# Side-Chain Requirements of an Antibody Interface with TusA

The site on the sulfur carrier protein TusA of *Actinobacillus pleuropneumoniae* serotype 5b posed a mixed chemical problem: a binder had to cover exposed aliphatic side chains while satisfying an aspartate and backbone polar groups lying among them. All structures and effects on binding described here were computed by a predictive model, and none was measured at the bench.

Target sequence: MTDIKIDQTLDTLGLRCPEPVMLTRKTIRNMAEGEVLLIVADDPATTRDISSFCEFMDHQLLNSETENTPYRYWVKKGL

Starting antibody Fv: VH: QVQLVQSGAEVKKPGASVKVSCKAFGYTFTNNNIHWVRQAPGQGLEWVGWIIPLVGFTNYAQKFQGRVTMTRDTSISTAYMELSRLRSDDTAVYYCARTNIYILALDIWGQGTMVTVSS VL: DIQMTQSPSSVSASVGDRVTIACRASESINNFLNWYQQRPGKAPQLLIYAVSNLQSGVPSRFSGSGSGTDFTLTINSLQPEDFATYYCQQRYSSPVTFGGGTKLEIK

This is the structural model for those sequences.
């Protein structure tokens, strides 16, 4: 467990592309700028797709744990 | 302190519908998935589905597709499960339970709601 | 669907005995395996998560082990309160599935 403050969590275990990224987008849209979302996933596609989503949407991927399942991503909502 | 409190027992006739409620206390309702699990008398646990309360996304066991609807009202921290076209083999205790996202297990269970379907 | 098979379906044992309950998944579920205890007339309670981690408040006489497809729950030195039904559960994929249960009865 990291020391990053978490404002919202999203559990996508068992879901496959495109659902984890789609739900991430929906969740972040309803968050305030600067808030942190913790995403849990086991779809290998998320290791690329979450990073790409953050880049395209100008969000910050603060940390990720992807060596083994479950994967975890800490995403800070940008401007 | 953290708890899930379910609505009371229901007696229904075949063909009717039932809607069970599950109200959350002591935590932020939208941070955890809510699962519904049923148990027929003398039988094991059978997963019905789950809902992500923040976004309303649902995932149902195939057996219940077309007959179950899971919803929630975030303003009152309450999840609902509605089962339609009831038949006698739907007689069971229906539980709601939350996933603790940090341990990925159902750490808090409601007390159960007995639904009896009989003519 | 991932099928979870528990054995035995029931076991009769005495206070102080050691009991082992097996759970087998139809395909690998990595470490997404939980155990629940259900006493008669009560809701299930989380006992062990992620194969081997005890939930807060669970006595150290309970332990879990296994990996991949084969998992066990062990209860060392049974106590009267341990006579209940035990369920394994996979959380690896949808649908979530439970084992059929193992009823532990007093001899």

Numbering is sequential along each chain, and antibody residues are marked heavy or light. Initially, heavy CDR-H2 lay against the target's helical Leu23, Lys26 and Thr27, heavy CDR-H3 covered its strands, and light Arg91 formed a salt bridge with its Asp11. Each step was built on and compared with the best design so far, and substitutions were kept only where stated.

## 1. Heavy V55F+F57T

Heavy V55F+F57T, in CDR-H2, was predicted to impair binding. Heavy Phe55 reached target Leu23 and Thr27 as well as Lys26, but the smaller heavy Thr57 lost target Glu19, and heavy Leu54 left target Thr27. These losses may have outweighed the broader packing and new hydrogen bonds nearby.

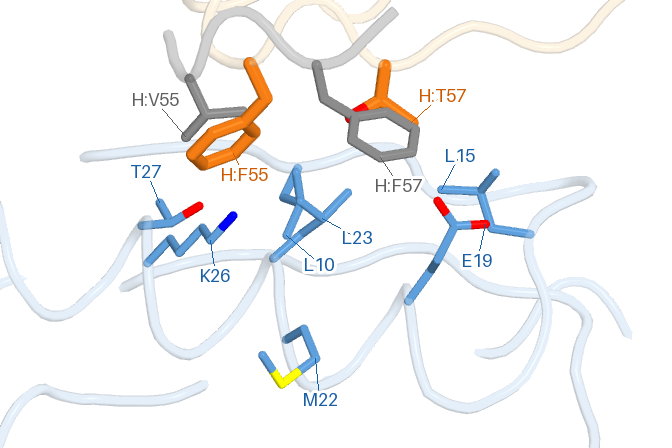
Heavy V55F+F57T near target Glu19, Leu23 and Lys26, with old side chains gray, new ones orange and target residues blue. Here and below, any dashes link polar atoms that lie close in one sampled model; the discussion ignores those that don't recur across predictions.

## 2. Heavy L54N+F57T+I101V

Heavy L54N+F57T+I101V left predicted binding essentially unchanged. Heavy Asn54 only grazed the target, heavy Thr57 retained just target Leu23, and heavy Val101 kept target Thr9 and Val40 while releasing Leu10 and Asp11. Some original packing therefore seemed dispensable.

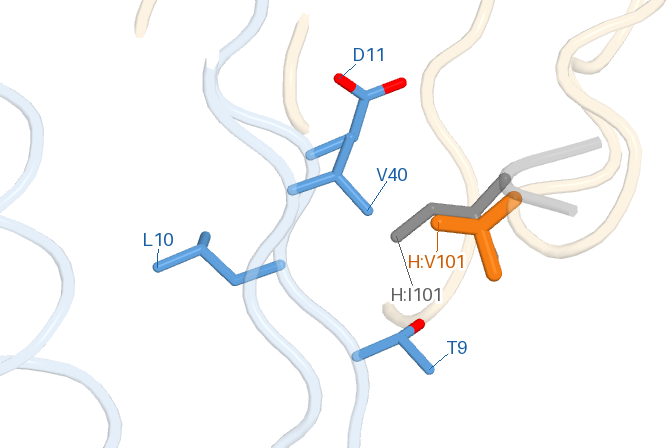
Heavy I101V beside target Thr9 and Val40.

## 3. Heavy V55F + light Y92S

Heavy V55F + light Y92S was computed to be unfavorable. In CDR-L3, light Ser92 hydrogen-bonded to target Thr69, whereas tyrosine had merely brushed target Asp42. Heavy Phe55 again spread across the helix, but heavy Ile52 and Ile101 both lost target Leu10, possibly offsetting these gains.

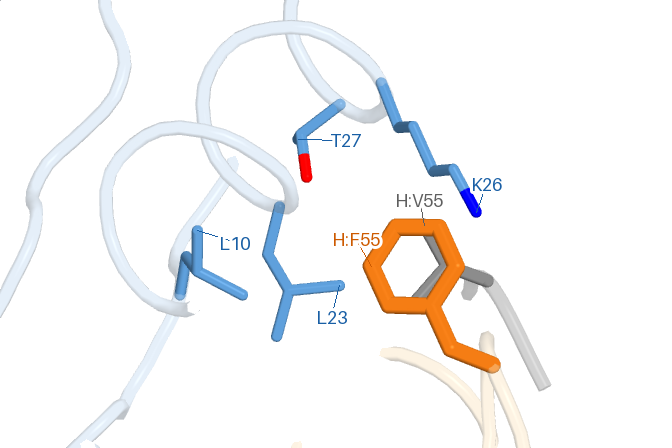
Heavy V55F beside target Leu23, Lys26 and Thr27.

## 4. Heavy F57R + light R91M+Y92R

Heavy F57R + light R91M+Y92R was predicted to impair binding severely, and no reliable complex emerged. Methionine could not preserve the salt bridge to target Asp11, and heavy Arg57 put charge where phenylalanine had covered target Leu15 and Leu23. Either could have been costly.

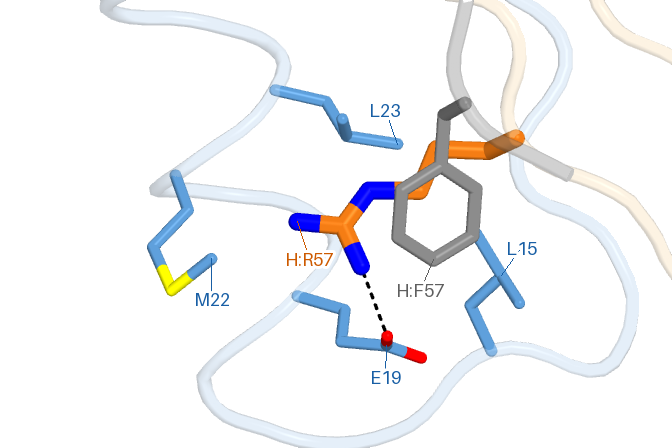
Heavy F57R with target Leu15, Glu19 and Leu23.

## 5. Heavy V55F+F57R

Heavy V55F+F57R was computed to be strongly unfavorable. The antibody could not be placed with confidence even with light Arg91 intact, suggesting that arginine was poorly suited to the target's leucine patch.

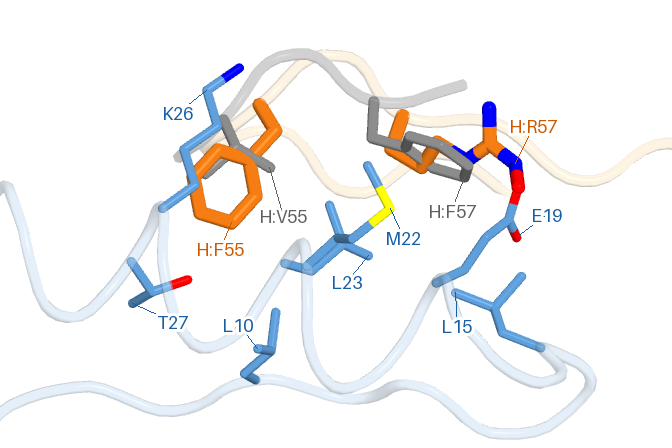
Heavy V55F+F57R with target Leu15, Leu23 and Lys26.

## 6. Heavy F57T+T99N+I101V

Heavy F57T+T99N+I101V was predicted to improve binding and was carried forward. In CDR-H3, heavy Thr99 had scarcely reached target Asp11, whereas the longer asparagine donated a hydrogen bond to it. Heavy Thr57 still covered target Leu15 and Leu23, and heavy Val101 target Thr9 and Val40. Both had appeared in the neutral step 2, which pointed to heavy Asn99 without strictly isolating it.

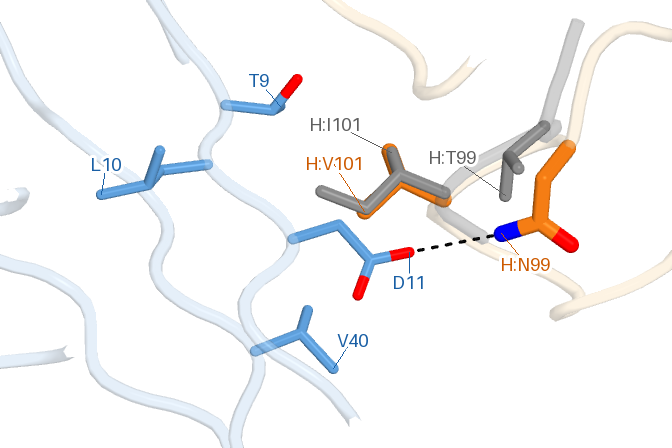
Heavy T99N+I101V beside target Thr9, Asp11 and Val40.

## 7. Heavy V101L + light R91H

For heavy V101L + light R91H, the computed effect was very unfavorable, with no dependable binding geometry. Histidine, shorter than arginine and mostly neutral, probably could not sustain the salt bridge to target Asp11. Leucine may also have fitted poorly against target Thr9 and Val40.

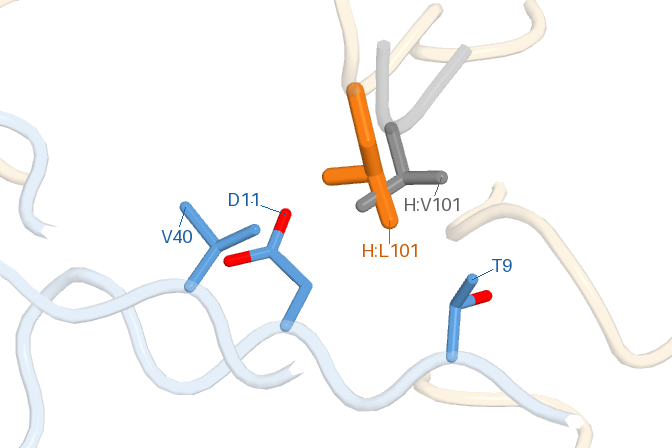
Heavy V101L with target Thr9, Asp11 and Val40.

## 8. Heavy V55M+V101E + light Y92T

Heavy V55M+V101E + light Y92T was predicted to impair binding greatly. Heavy Met55 added target Thr27, and light Thr92 engaged target Thr69 and Pro70. However, heavy Glu101 lost target Val40 and brought its carboxylate near target Asp11, a likely repulsion, while heavy Asn31 lost its hydrogen bonds to target Thr9.

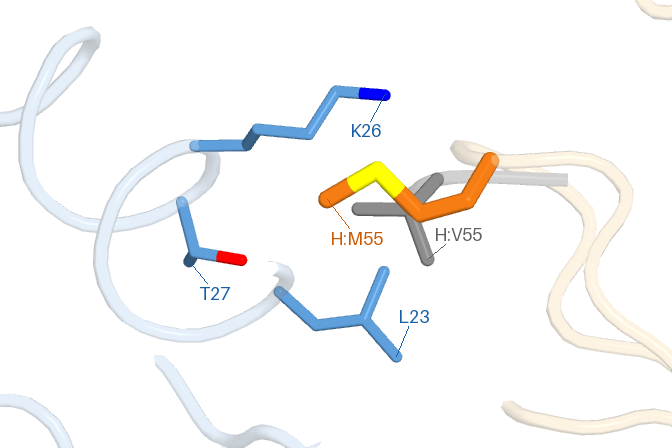
Heavy V55M beside target Leu23, Lys26 and Thr27.

## 9. Heavy N31G+L54N+N99D

Heavy N31G+L54N+N99D was computed to be highly unfavorable and yielded no trustworthy complex. Aspartate replaced a hydrogen-bond donor to target Asp11 with a like charge, plausibly the main cost. Glycine also removed the CDR-H1 amide that had bonded to target Gln8 and Thr9.

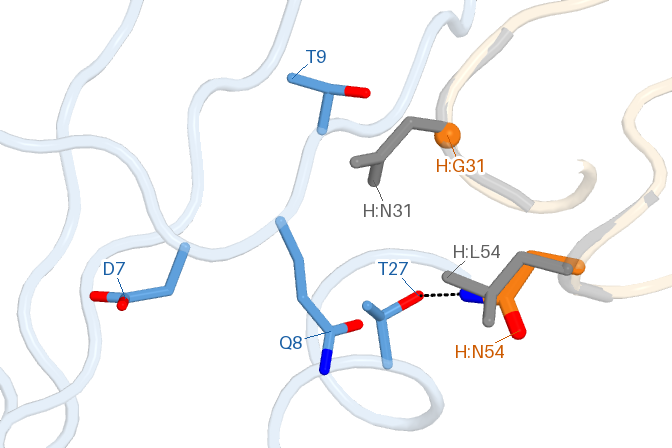
Heavy N31G+L54N with target Gln8, Thr9 and Thr27.

## 10. Heavy V55F+T57R + light F32D

Heavy V55F+T57R + light F32D was predicted to impair binding sharply, and the antibody adopted a different pose. Light Asp32 traded aromatic packing on target Thr69 and Pro70 for a salt bridge with target Arg72. Heavy Phe55 shifted to target Leu15 and Glu19, while heavy Arg57 left the leucines and approached target Arg16, presumably at an electrostatic cost.

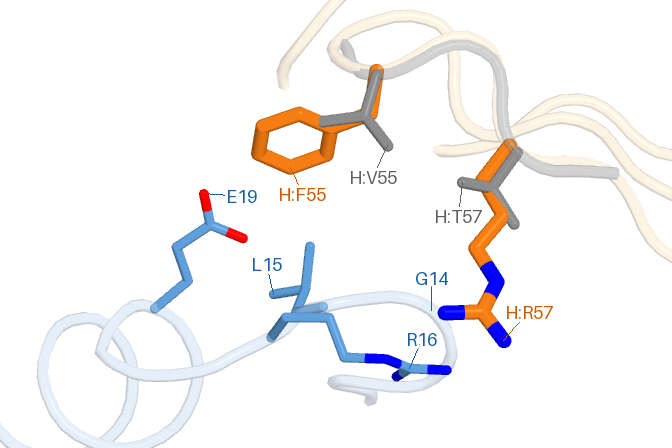
Heavy V55F+T57R near target Leu15, Arg16 and Glu19, with the old binder superposed on the new pose.

## 11. Heavy N32H+N33H

The CDR-H1 pair heavy N32H+N33H was computed to be strongly unfavorable, leaving the antibody's placement uncertain. Heavy Asn32 had hardly contacted the target, but heavy Asn33 had hydrogen-bonded to the backbone of target Asp11, a geometry that a bulkier ring might not reproduce.

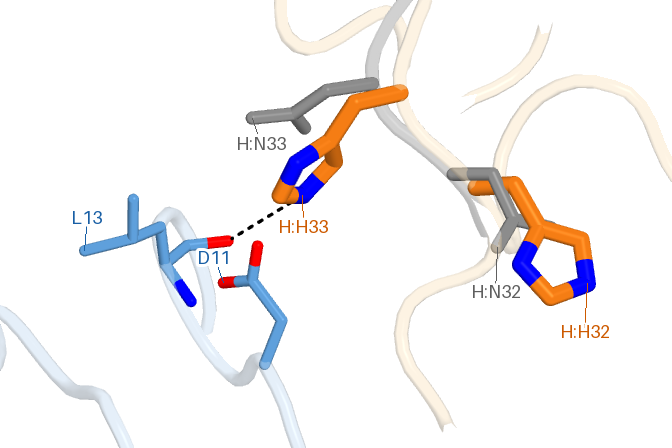
Heavy N32H+N33H near target Asp11 and Leu13, with the old binder superposed on the new pose.

## 12. Heavy V55F+Y102K + light Y92S

Heavy V55F+Y102K + light Y92S was computed to be favorable and became the best design so far. Heavy Lys102 kept target Ile6 and exchanged Leu38 for Thr9, probably packing through its methylene groups. Heavy Phe55 added target Thr27, and light Ser92 hydrogen-bonded to target Thr69. That pair had been unfavorable in step 3, so its value apparently depended on the lysine or on the substitutions from step 6.

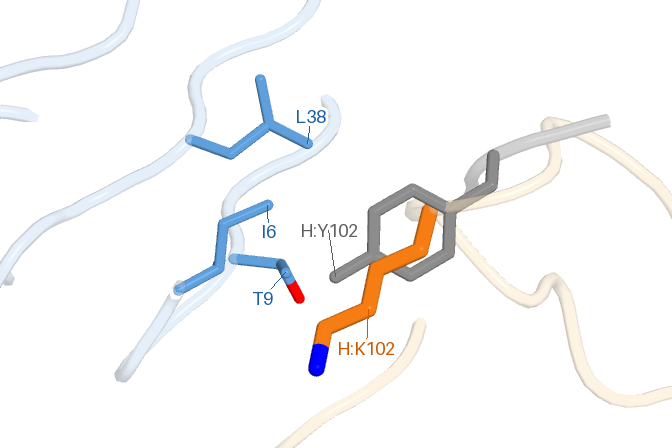
Heavy Y102K beside target Ile6, Thr9 and Leu38.

## 13. Heavy N31G + light N31G+V51A

Heavy N31G + light N31G+V51A was computed to be roughly neutral. Heavy Gly31 preserved the hydrogen bond to target Thr9, which required only its backbone. Neither light position touched the target consistently, before or after.

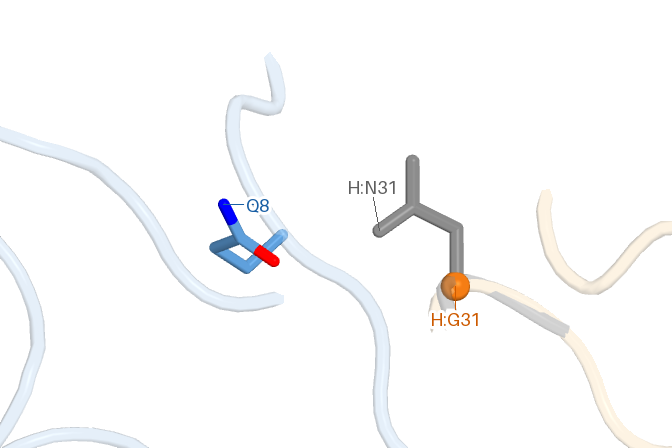
Heavy N31G beside target Gln8.

## 14. Heavy L54N + light N31G

Heavy L54N + light N31G was predicted to improve binding and was retained. Neither position had a stable target contact in either form. Elsewhere, heavy Leu104 gained target Pro70, but other interactions disappeared, so the contacts did not explain the improvement.

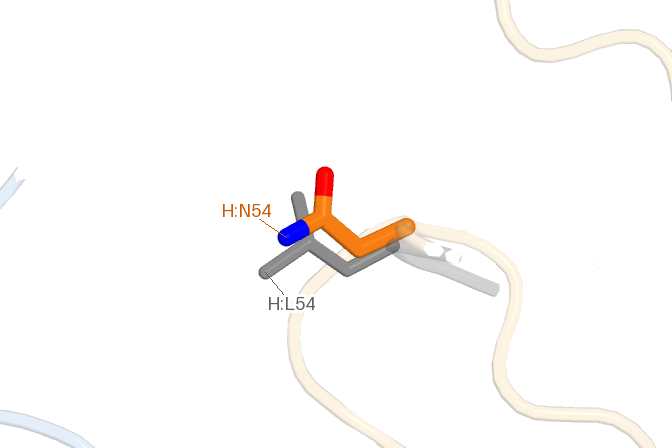
Heavy L54N, with no target residue near enough to draw.

## 15. Heavy F55N + light N30G+S92Y

A large impairment of binding was predicted for heavy F55N + light N30G+S92Y, which gave no credible complex. The step removed the ring covering the target helix, the side chain against target Asn68 and the serine bonded to target Thr69, probably weakening both flanks of the interface.

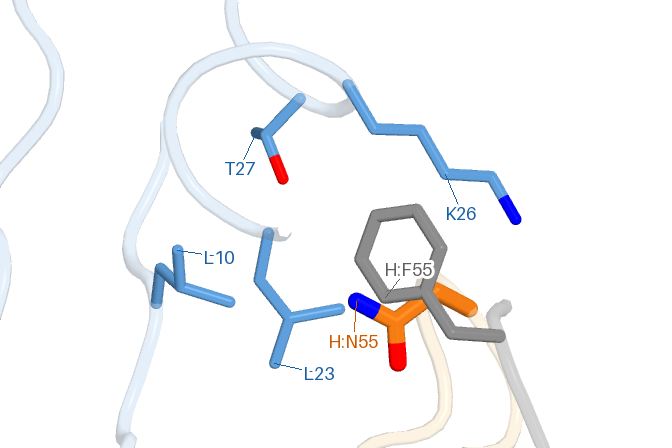
Heavy F55N with target Leu23, Lys26 and Thr27.

## 16. Heavy N33R+T57W + light S92W

Heavy N33R+T57W + light S92W was computed to be very unfavorable, and its pose remained unresolved. Compact residues facing target Asp11, Leu15, Leu23 and Thr69 all became bulky, making crowding and lost hydrogen bonds plausible causes.

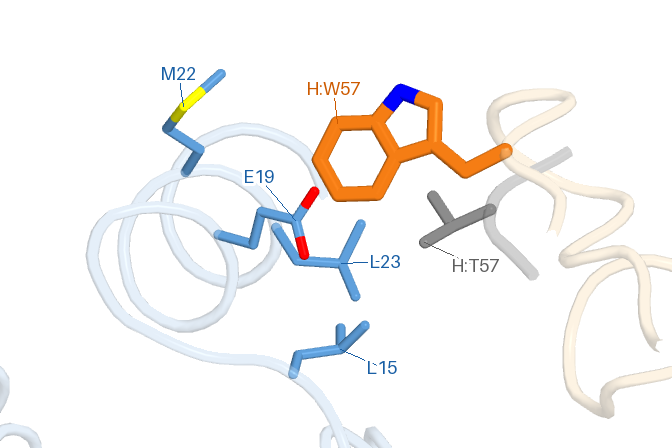
Heavy T57W with target Leu15, Glu19 and Leu23.

## The resulting design and the preferences of the site

The best design overall came from step 14 and was predicted to bind far better than the start. It carried heavy L54N+V55F+F57T+T99N+I101V+Y102K and light N31G+Y92S.

Final sequence: VH: QVQLVQSGAEVKKPGASVKVSCKAFGYTFTNNNIHWVRQAPGQGLEWVGWIIPNFGTTNYAQKFQGRVTMTRDTSISTAYMELSRLRSDDTAVYYCARNNVKILALDIWGQGTMVTVSS VL: DIQMTQSPSSVSASVGDRVTIACRASESINGFLNWYQQRPGKAPQLLIYAVSNLQSGVPSRFSGSGSGTDFTLTINSLQPEDFATYYCQQRSSSPVTFGGGTKLEIK

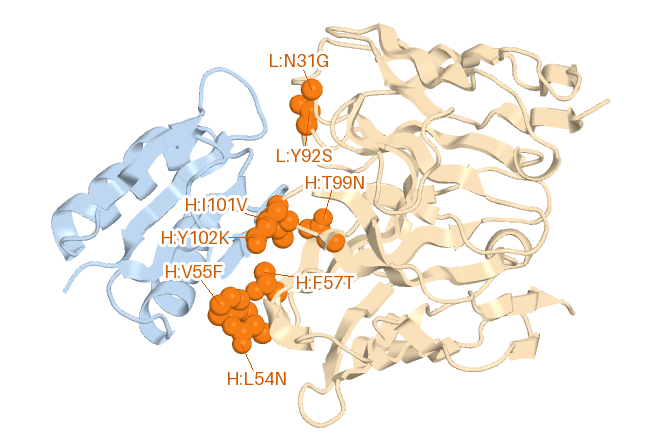
The final complex, with TusA pale blue, the antibody pale orange and side chains differing from the start as orange spheres.

The predictions favored surrounding target Asp11 with complementary partners: light Arg91 for its charge, heavy Asn99 for its side chain and heavy Asn33 for its backbone. Nonpolar packing framed this center, with heavy Val101, Lys102 and Leu104 on the strands, heavy Trp50 on target Leu15 and light Phe32 on target Pro70. On the flanks, they favored an aromatic heavy Phe55 and a compact heavy Thr57 against the helix, and the small hydroxyl-bearing light Ser92 at target Thr69, although only in suitable combinations.

Because substitutions always came in groups, individual contributions remained inferences. With that reservation, the predictions favored avoiding acids at heavy 99 and 101, arginine at heavy 57, larger residues at heavy 33 and the loss of light Arg91.